The target is the mitochondrial import receptor subunit TOM20 homolog: MIGLPDLKDVEAVQKFFLEEVQLGEELLARGDYEKGVDHLSNAVSVCGQPQQLLQVLQQTLPHPVFQMLIQRLPAVRQRFLAGMTAQNLVEDDVE

The starting binder is a nanobody, numbered sequentially along its chain: EVQLLESGGGLVQPGGSLRLSCAASGRTFGIAATGWFRQAPGKGREFVATIIGSDGKTYYGDSVKGRFTISRDNSKNTAYLQMNSLRAEDTAVYYCAASTRVFLLKEFDSIYNYWGQGTQVTVSS

Predicted complex (target, then binder):
Amino acid sequence: MIGLPDLKDVEAVQKFFLEEVQLGEELLARGDYEKGVDHLSNAVSVCGQPQQLLQVLQQTLPHPVFQMLIQRLPAVRQRFLAGMTAQNLVEDDVE
Amino acid sequence: EVQLLESGGGLVQPGGSLRLSCAASGRTFGIAATGWFRQAPGKGREFVATIIGSDGKTYYGDSVKGRFTISRDNSKNTAYLQMNSLRAEDTAVYYCAASTRVFLLKEFDSIYNYWGQGTQVTVSS
């Protein structure tokens, strides 16, 4: 899943956040922990209060699932950064 | 849309009790959960309690368990927060919040769609 919202659009980011939380929780309920954690990691990566969200997730999720999420966060952040860099690289090439 | 209006705040002595009310109006049939958050001066917003509309299950923040009770009167579209054994650290603005879906993240404020304006509770000798 690569559909990044327009990061300048506050409403788009908020909609993406809620959709990713909803999908993540539905997938966890079905036992698809890998995909569920991926969606929750997306939600954390766009959240304006990531430390507070991680505290709530730690209290809410089973410990093994929370550890999966913590292990996935660096890769998710790197994908977000790579998407942002690709946009900027187009501007650098205009020369 | 849903509008939420808190009432029942005030000044109370330590050990005392207050009951807060949250009256909902508008498209209230879409409310899936109603909760309370509080914010003390200089602090972040803290989860207090939530009640799930479909099954009546209740959830509480650790700091208020055993002292606070959330309840709901569906005939009045009103949720209540009964606060007993009040302490100085309970002093805060209390906000009613409502969501249109039930999330596991019920303690995180950003999953709540609708918010009241807040009511002040002050616990002071």

Every structure and effect described here comes from computational prediction, and none has been confirmed by experiment.

Problem: Is L104S/L105Y a predicted upgrade over the starting design for binding?

Solution: No, it is a large downgrade. Both leucines sit in the binder's CDR3 loop and form backbone hydrogen bonds to target Glu25. Leu104 also rests against target Glu25 and Thr60, while Leu105 fills a hydrophobic patch formed by target Val21, Leu53, Val56 and Leu57. The candidate has no reliable docked position. Serine offers less nonpolar surface and tyrosine may be too bulky, but their effects cannot be separated. The starting design remains the current lead.

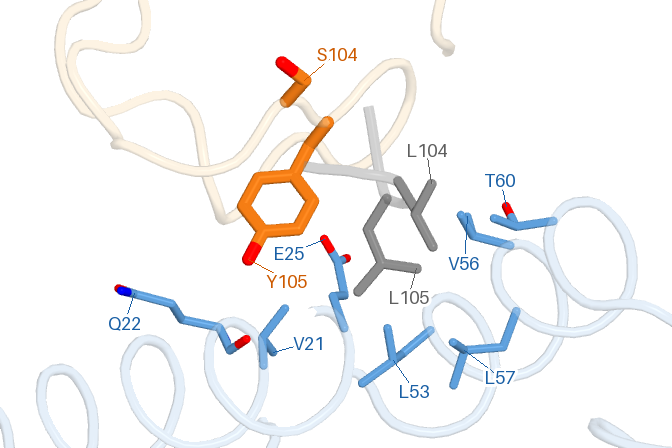
L104S/L105Y overlaid on the earlier pose near target Val21, Glu25, Leu53, Val56, Leu57 and Thr60, with old side chains gray, new ones orange and target residues blue. In every panel, a dashed line is a polar contact in that particular model; the text counts only contacts that most of the models share.

Problem: Does F103G bring about stronger predicted binding than that of the current lead?

Solution: No, binding is predicted to weaken. The binder's Phe103 lies across Val21, Gln22 and Glu25 on a target helix, and with glycine the complex becomes uncertain. Removing the side chain while making the backbone more flexible probably leaves nothing to steady this stretch. The mutation is dropped.

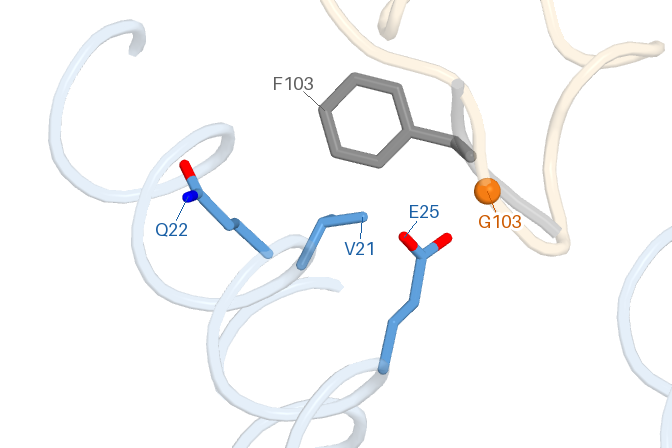
F103G beside target Val21, Gln22 and Glu25.

Problem: Does E107K hurt the binder's predicted binding?

Solution: No, it helps. The binder's Glu107 only grazes target Gln59, and lysine brushes target Val56 instead. Such light contacts do not explain the gain, although a positive charge may suit this acidic target in the present loop. E107K joins the current lead.

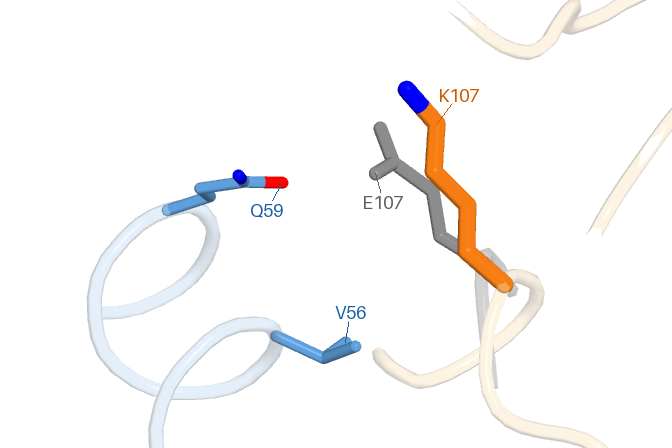
E107K near target Val56 and Gln59.

Problem: Is predicted binding lost with I111F?

Solution: Yes, it declines sharply. Ile111, also in the binder's CDR3, makes only glancing contact with target Phe17 and Leu18, yet phenylalanine leaves the binder without a dependable placement. Isoleucine's shape may support the loop in a way that a rigid ring cannot. The current lead keeps Ile111.

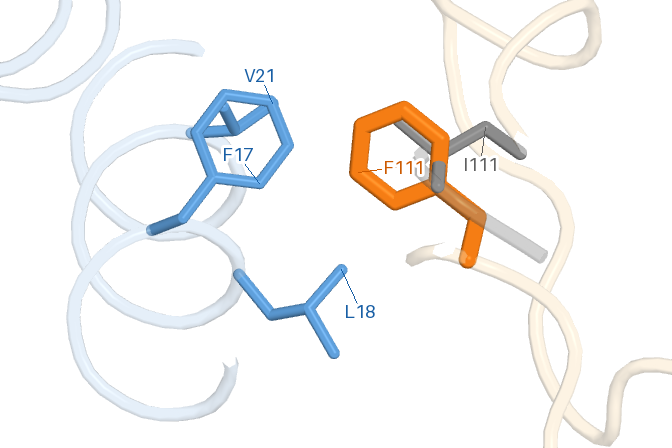
I111F near target Phe17, Leu18 and Val21.

Problem: Suppose F108K/S110L were present. Would this nanobody be expected to become a poorer binder?

Solution: Yes, a much poorer one. The binder's Phe108 nestles among target Phe17, Cys47, Gln52, Leu53 and Val56, and Ser110 leans on target Phe17. No convincing complex emerges for the candidate. Lysine would bring a charge into a largely nonpolar pocket, and leucine could crowd the loop beside it. Either may be responsible, and neither is kept.

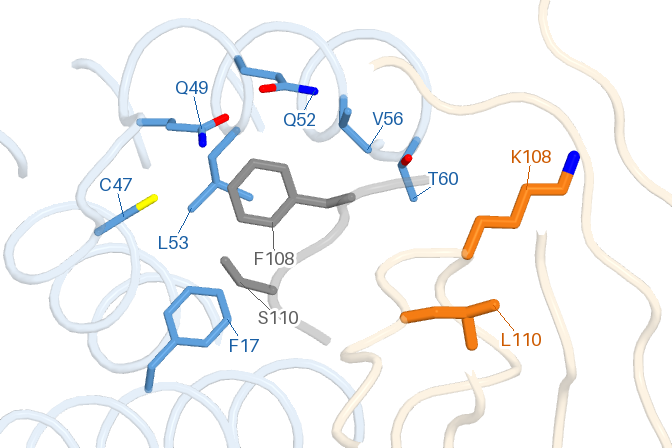
F108K/S110L superimposed on the earlier pose, with target Phe17, Cys47, Gln52, Leu53 and Val56.

Problem: Is F103R/F108E an upgrade over the current lead in predicted binding?

Solution: No, it is a steep downgrade. In the current lead, Phe103 covers target Leu18, Val21, Gln22 and Glu25, while Phe108 occupies the pocket around target Phe17 and Leu53. With both rings replaced by charged groups, the binding arrangement is unresolved. Burying glutamate is likely to be costly, though arginine may share the blame. The pair is discarded.

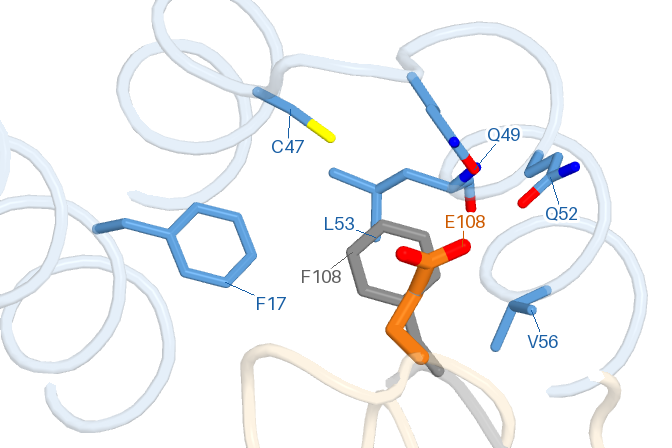
F108E among target Phe17, Cys47, Gln49, Gln52, Leu53 and Val56.

Problem: Does D109T give stronger modelled binding than the current lead has?

Solution: No, modelled binding weakens. The binder's Asp109 just reaches Gln49 in a target loop, whereas threonine makes no consistent target contact. So faint a contact is a thin explanation, and threonine's branching near the backbone may also disfavor the local loop shape. Asp109 stays.

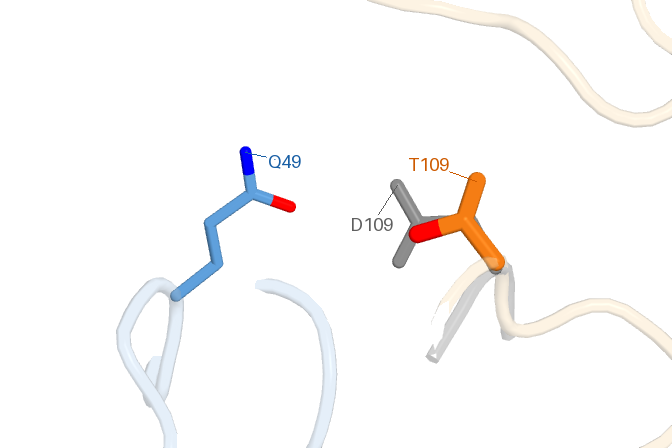
D109T near target Gln49.

Problem: Does D109E hurt predicted binding?

Solution: No, it is essentially unchanged. Glutamate keeps the charge and reaches one carbon farther, turning the binder's light touch on target Gln49 into packing and a hydrogen bond. A bond at the edge of an interface may simply replace one made with water, which could explain the lack of benefit. The current lead stands.

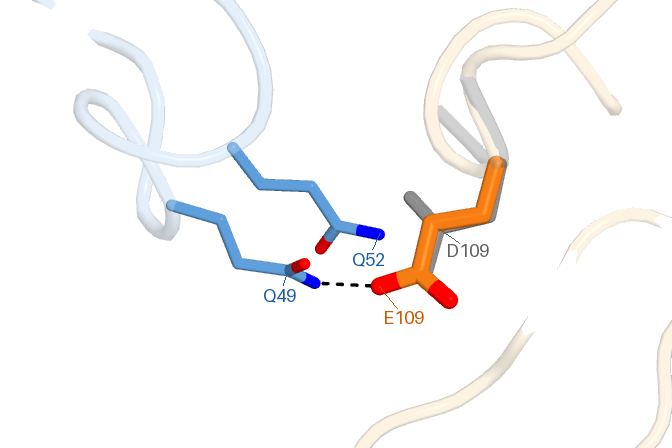
D109E beside target Gln49 and Gln52.

Problem: Is binding predicted to be lost with T100E/D109E?

Solution: No, it is preserved at about the same level. Binder position 100 has no persistent target contact as either threonine or glutamate. Glu109 again hydrogen-bonds to target Gln49, and the binder's Ser110 gains a backbone hydrogen bond to target Gln14. Since D109E alone is also neutral, T100E appears to add little. Neither mutation is carried forward.

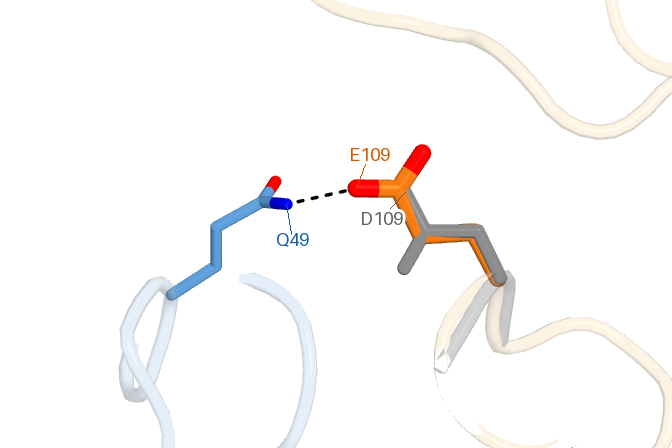
D109E with target Gln49.

Problem: Suppose L104Y were present. Would the model make this a poorer binder of the target?

Solution: Yes, a poorer one. The binder's Leu104 packs against target Glu25 and hydrogen-bonds to it through the backbone. With tyrosine, the binder cannot be placed with confidence. Any residue has a backbone, but the side chain helps position it, and the larger ring may disturb that alignment. Leu104 is retained.

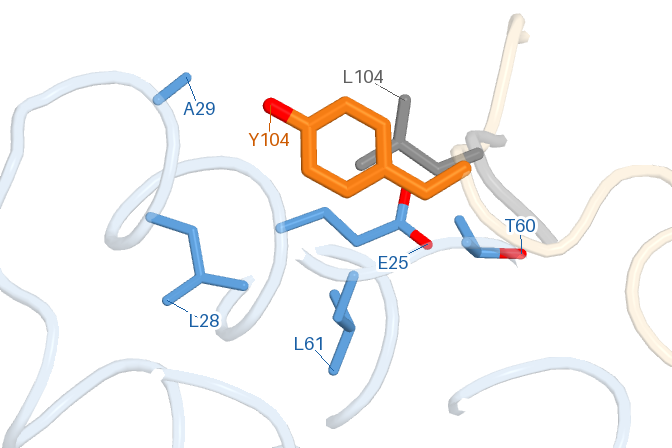
L104Y near target Glu25, Leu28, Ala29, Thr60 and Leu61.

Problem: Is R101I/S110M a predicted upgrade over the current lead?

Solution: No, it is a major downgrade. The binder's Arg101 lies against target Gln22 and hydrogen-bonds to it, while Ser110 contacts target Phe17. The candidate yields no trustworthy pose. Isoleucine cannot make arginine's side-chain hydrogen bonds, and methionine needs more room than serine, so both are plausible causes. The current lead is unchanged.

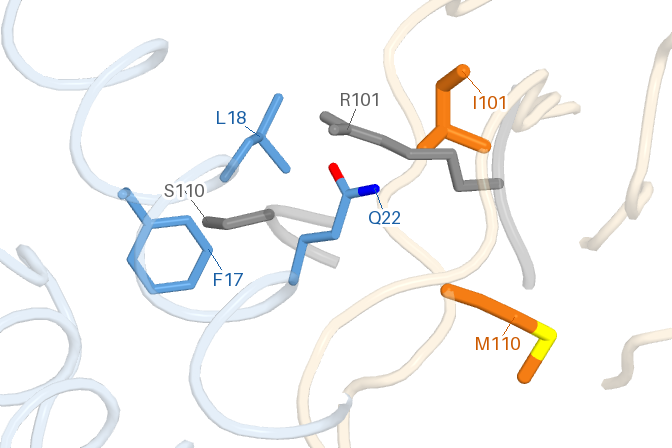
R101I/S110M laid over the earlier pose beside target Phe17, Leu18 and Gln22.

Problem: Does F103S/S110G bring about stronger predicted binding than that of the current lead?

Solution: Yes, much stronger binding is predicted. The binder's Ser103 trades phenylalanine's broad packing for a hydrogen bond to target Glu25, and Gly110 only skims target Phe17 and Leu18. The binder's Arg101 gives up its hydrogen bond to target Gln22 and gains a salt bridge with target Glu25. Meanwhile, binder Leu105 loses its backbone bond to target Glu25 and its packing against target Leu53.

The smaller residues may let the loop resettle, with serine supplying a polar anchor that glycine at 103 could not. Neither mutation can take sole credit, and both enter the current lead.

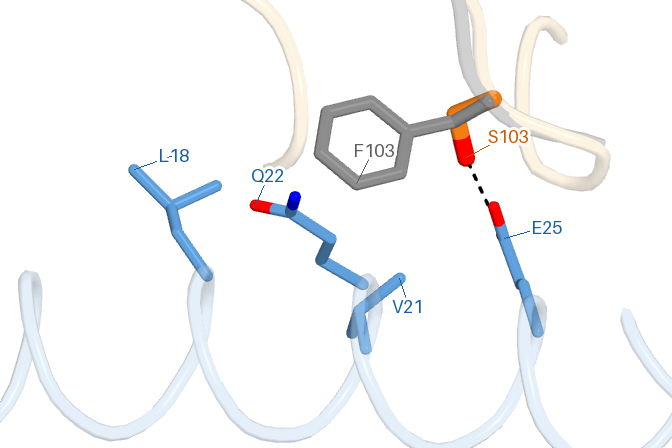
F103S beside target Leu18, Val21, Gln22 and Glu25.

Problem: Does K107E hurt the binder's modelled binding?

Solution: No, it stays about the same. The binder's Lys107 lightly touches target Val56 and Gln59, and the restored glutamate packs against Val56. Lysine's earlier advantage therefore seems to depend on the surrounding loop, and is no general rule about charge. The current lead keeps Lys107.

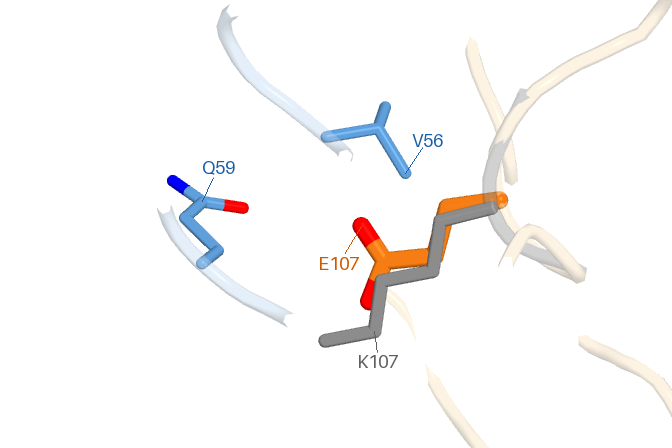
K107E near target Val56 and Gln59.

Problem: Is predicted binding lost with I111L?

Solution: Yes, it falls steeply. The binder's Ile111 grazes target Phe17 and Leu18, while leucine grazes only Leu18, and binder Leu105 regains contact with target Leu53. These small shifts do not account for the loss. The two residues are isomers, so isoleucine's branch next to the backbone may be what matters for the loop. The mutation is set aside.

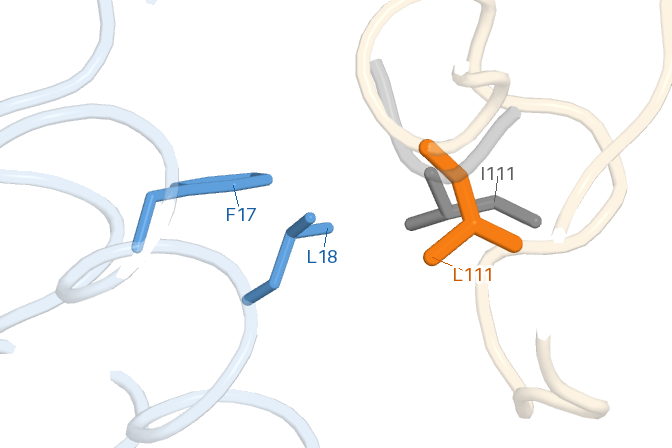
I111L beside target Phe17 and Leu18.

Problem: Suppose F108Y were present. Would the nanobody be expected to bind more poorly?

Solution: No, about as well as before. The binder's Phe108 contacts target Phe17, Cys47, Gln49, Gln52, Leu53 and Val56. Tyrosine keeps the packing against Phe17, Gln52 and Leu53 and adds a hydrogen bond to the backbone of target Gln49. The new bond may offset the reduced packing, and the pocket appears to accept either ring. Phe108 remains.

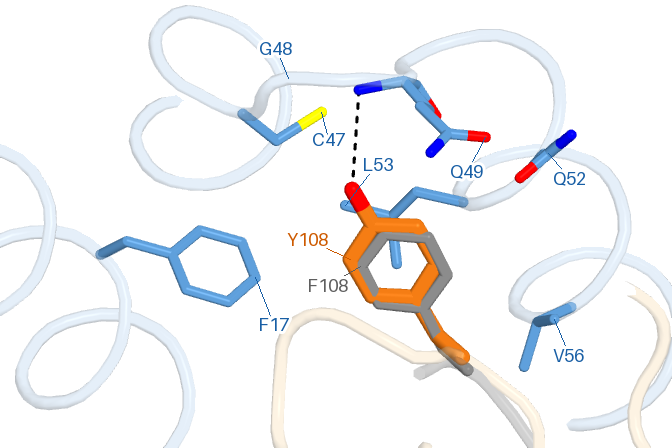
F108Y among target Phe17, Cys47, Gln49, Gln52, Leu53 and Val56.

Problem: Is R101T/S103R an upgrade over the current lead for predicted binding?

Solution: No, it is a large downgrade. The binder's Arg101 packs against target Gln22 and forms a salt bridge with Glu25, whereas threonine scarcely reaches Gln22. At binder position 103, arginine replaces serine's hydrogen bond to target Glu25 with packing, and bonds to the backbone of target Leu18. Binder Leu105 recovers its backbone bond to target Glu25, but both side-chain bonds to that carboxylate are gone. Moving the arginine apparently fails to preserve its role, and the pair is dropped.

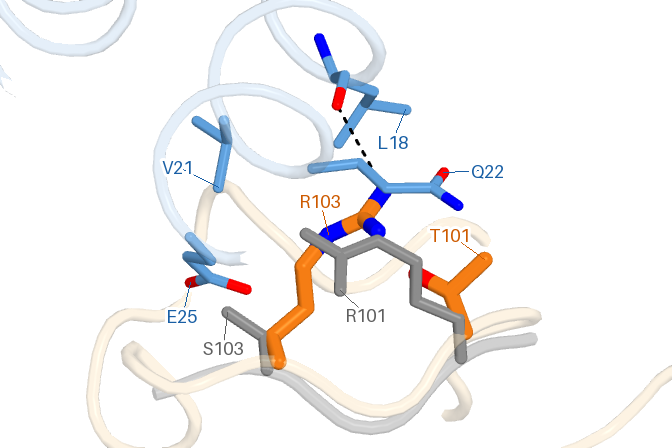
R101T/S103R with target Leu18, Val21, Gln22 and Glu25.

Problem: Does G110L produce stronger computed binding than the current lead's?

Solution: No, computed binding weakens greatly. Where the binder's Gly110 only brushes target Phe17 and Leu18, leucine packs against Phe17, and binder Leu105 again meets target Leu53. The added contacts do not explain a loss. The loop probably needs a small or flexible residue here, which also fits the earlier candidates carrying leucine or methionine at 110. Glycine stays.

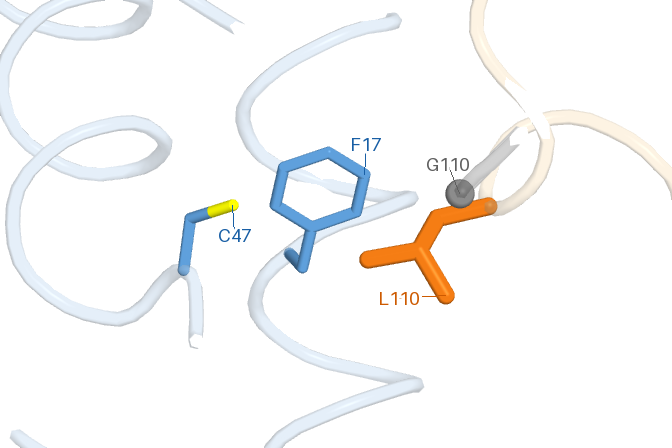
G110L near target Phe17 and Cys47.

Problem: Does D109P hurt predicted binding?

Solution: No, it helps. In the current lead, the binder's Asp109 has no lasting target contact, while proline packs against target Gln52. Its ring also restricts the backbone and may hold neighboring Phe108 in a useful position, something neither threonine nor glutamate would do in the same way. D109P joins the current lead.

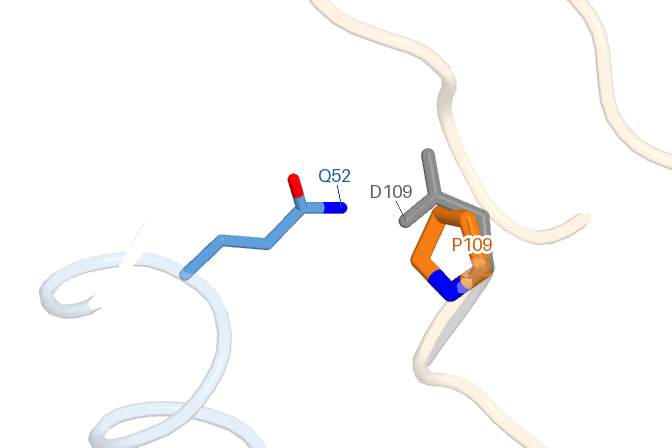
D109P beside target Gln52.

Problem: With Pro109 in place, is predicted binding lost with I111L?

Solution: Yes, it declines sharply. Leucine again loses isoleucine's faint contact with target Phe17 and keeps the one with Leu18. Binder Leu104 gains packing against target Thr60, and binder Leu105 shifts from target Val56 to Leu53. Changes this far along the loop suggest that position 111 influences how the whole CDR3 sits. Ile111 is kept.

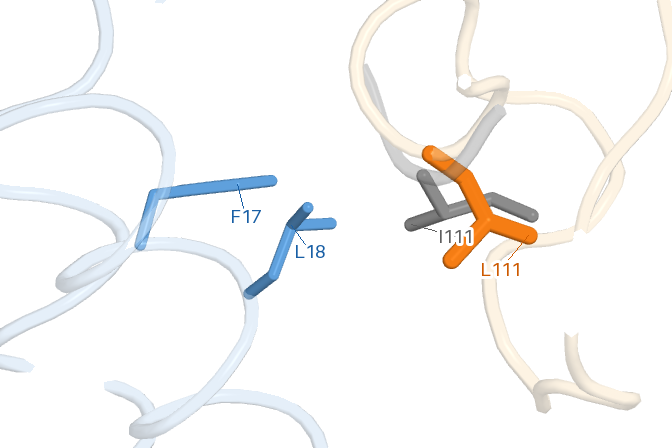
I111L near target Phe17 and Leu18.

The best design overall carries F103S/E107K/D109P/S110G. It has a confidently modelled interface and is predicted to bind far better than the starting design: EVQLLESGGGLVQPGGSLRLSCAASGRTFGIAATGWFRQAPGKGREFVATIIGSDGKTYYGDSVKGRFTISRDNSKNTAYLQMNSLRAEDTAVYYCAASTRVSLLKKFPGIYNYWGQGTQVTVSS

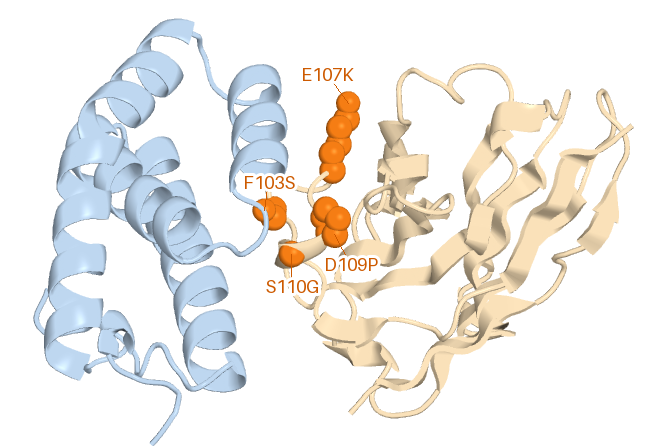
The whole final complex, with the target pale blue, the binder pale orange and the side chains that differ from the start shown as orange spheres.

The predictions favor a CDR3 that joins a hydrophobic core to a polar anchor. In the core, binder Leu105 covers target Val21, Val56 and Leu57, and an aromatic residue at 108, phenylalanine or tyrosine, sits among target Phe17, Gln52 and Leu53. The anchor is target Glu25, held by a salt bridge from binder Arg101, a hydrogen bond from Ser103 and a backbone bond from Leu104. At the edge, binder Pro109 and the framework residue Arg45 meet target Gln52, the latter through a backbone hydrogen bond, while position 107 accepts either charge once Ser103 and Gly110 are present.

The predictions also favor residues that seem to shape the loop: proline at 109, glycine at 110 alongside serine at 103, and isoleucine at 111. They disfavor bulk at 110, leucine or phenylalanine at 111, and tyrosine at 104. Charges at 108 and replacements of Arg101 or Leu105 also look best avoided, although these appear only in paired mutations. Extra hydrogen bonds to target Gln49 bring no predicted gain, and added packing is no guarantee of one.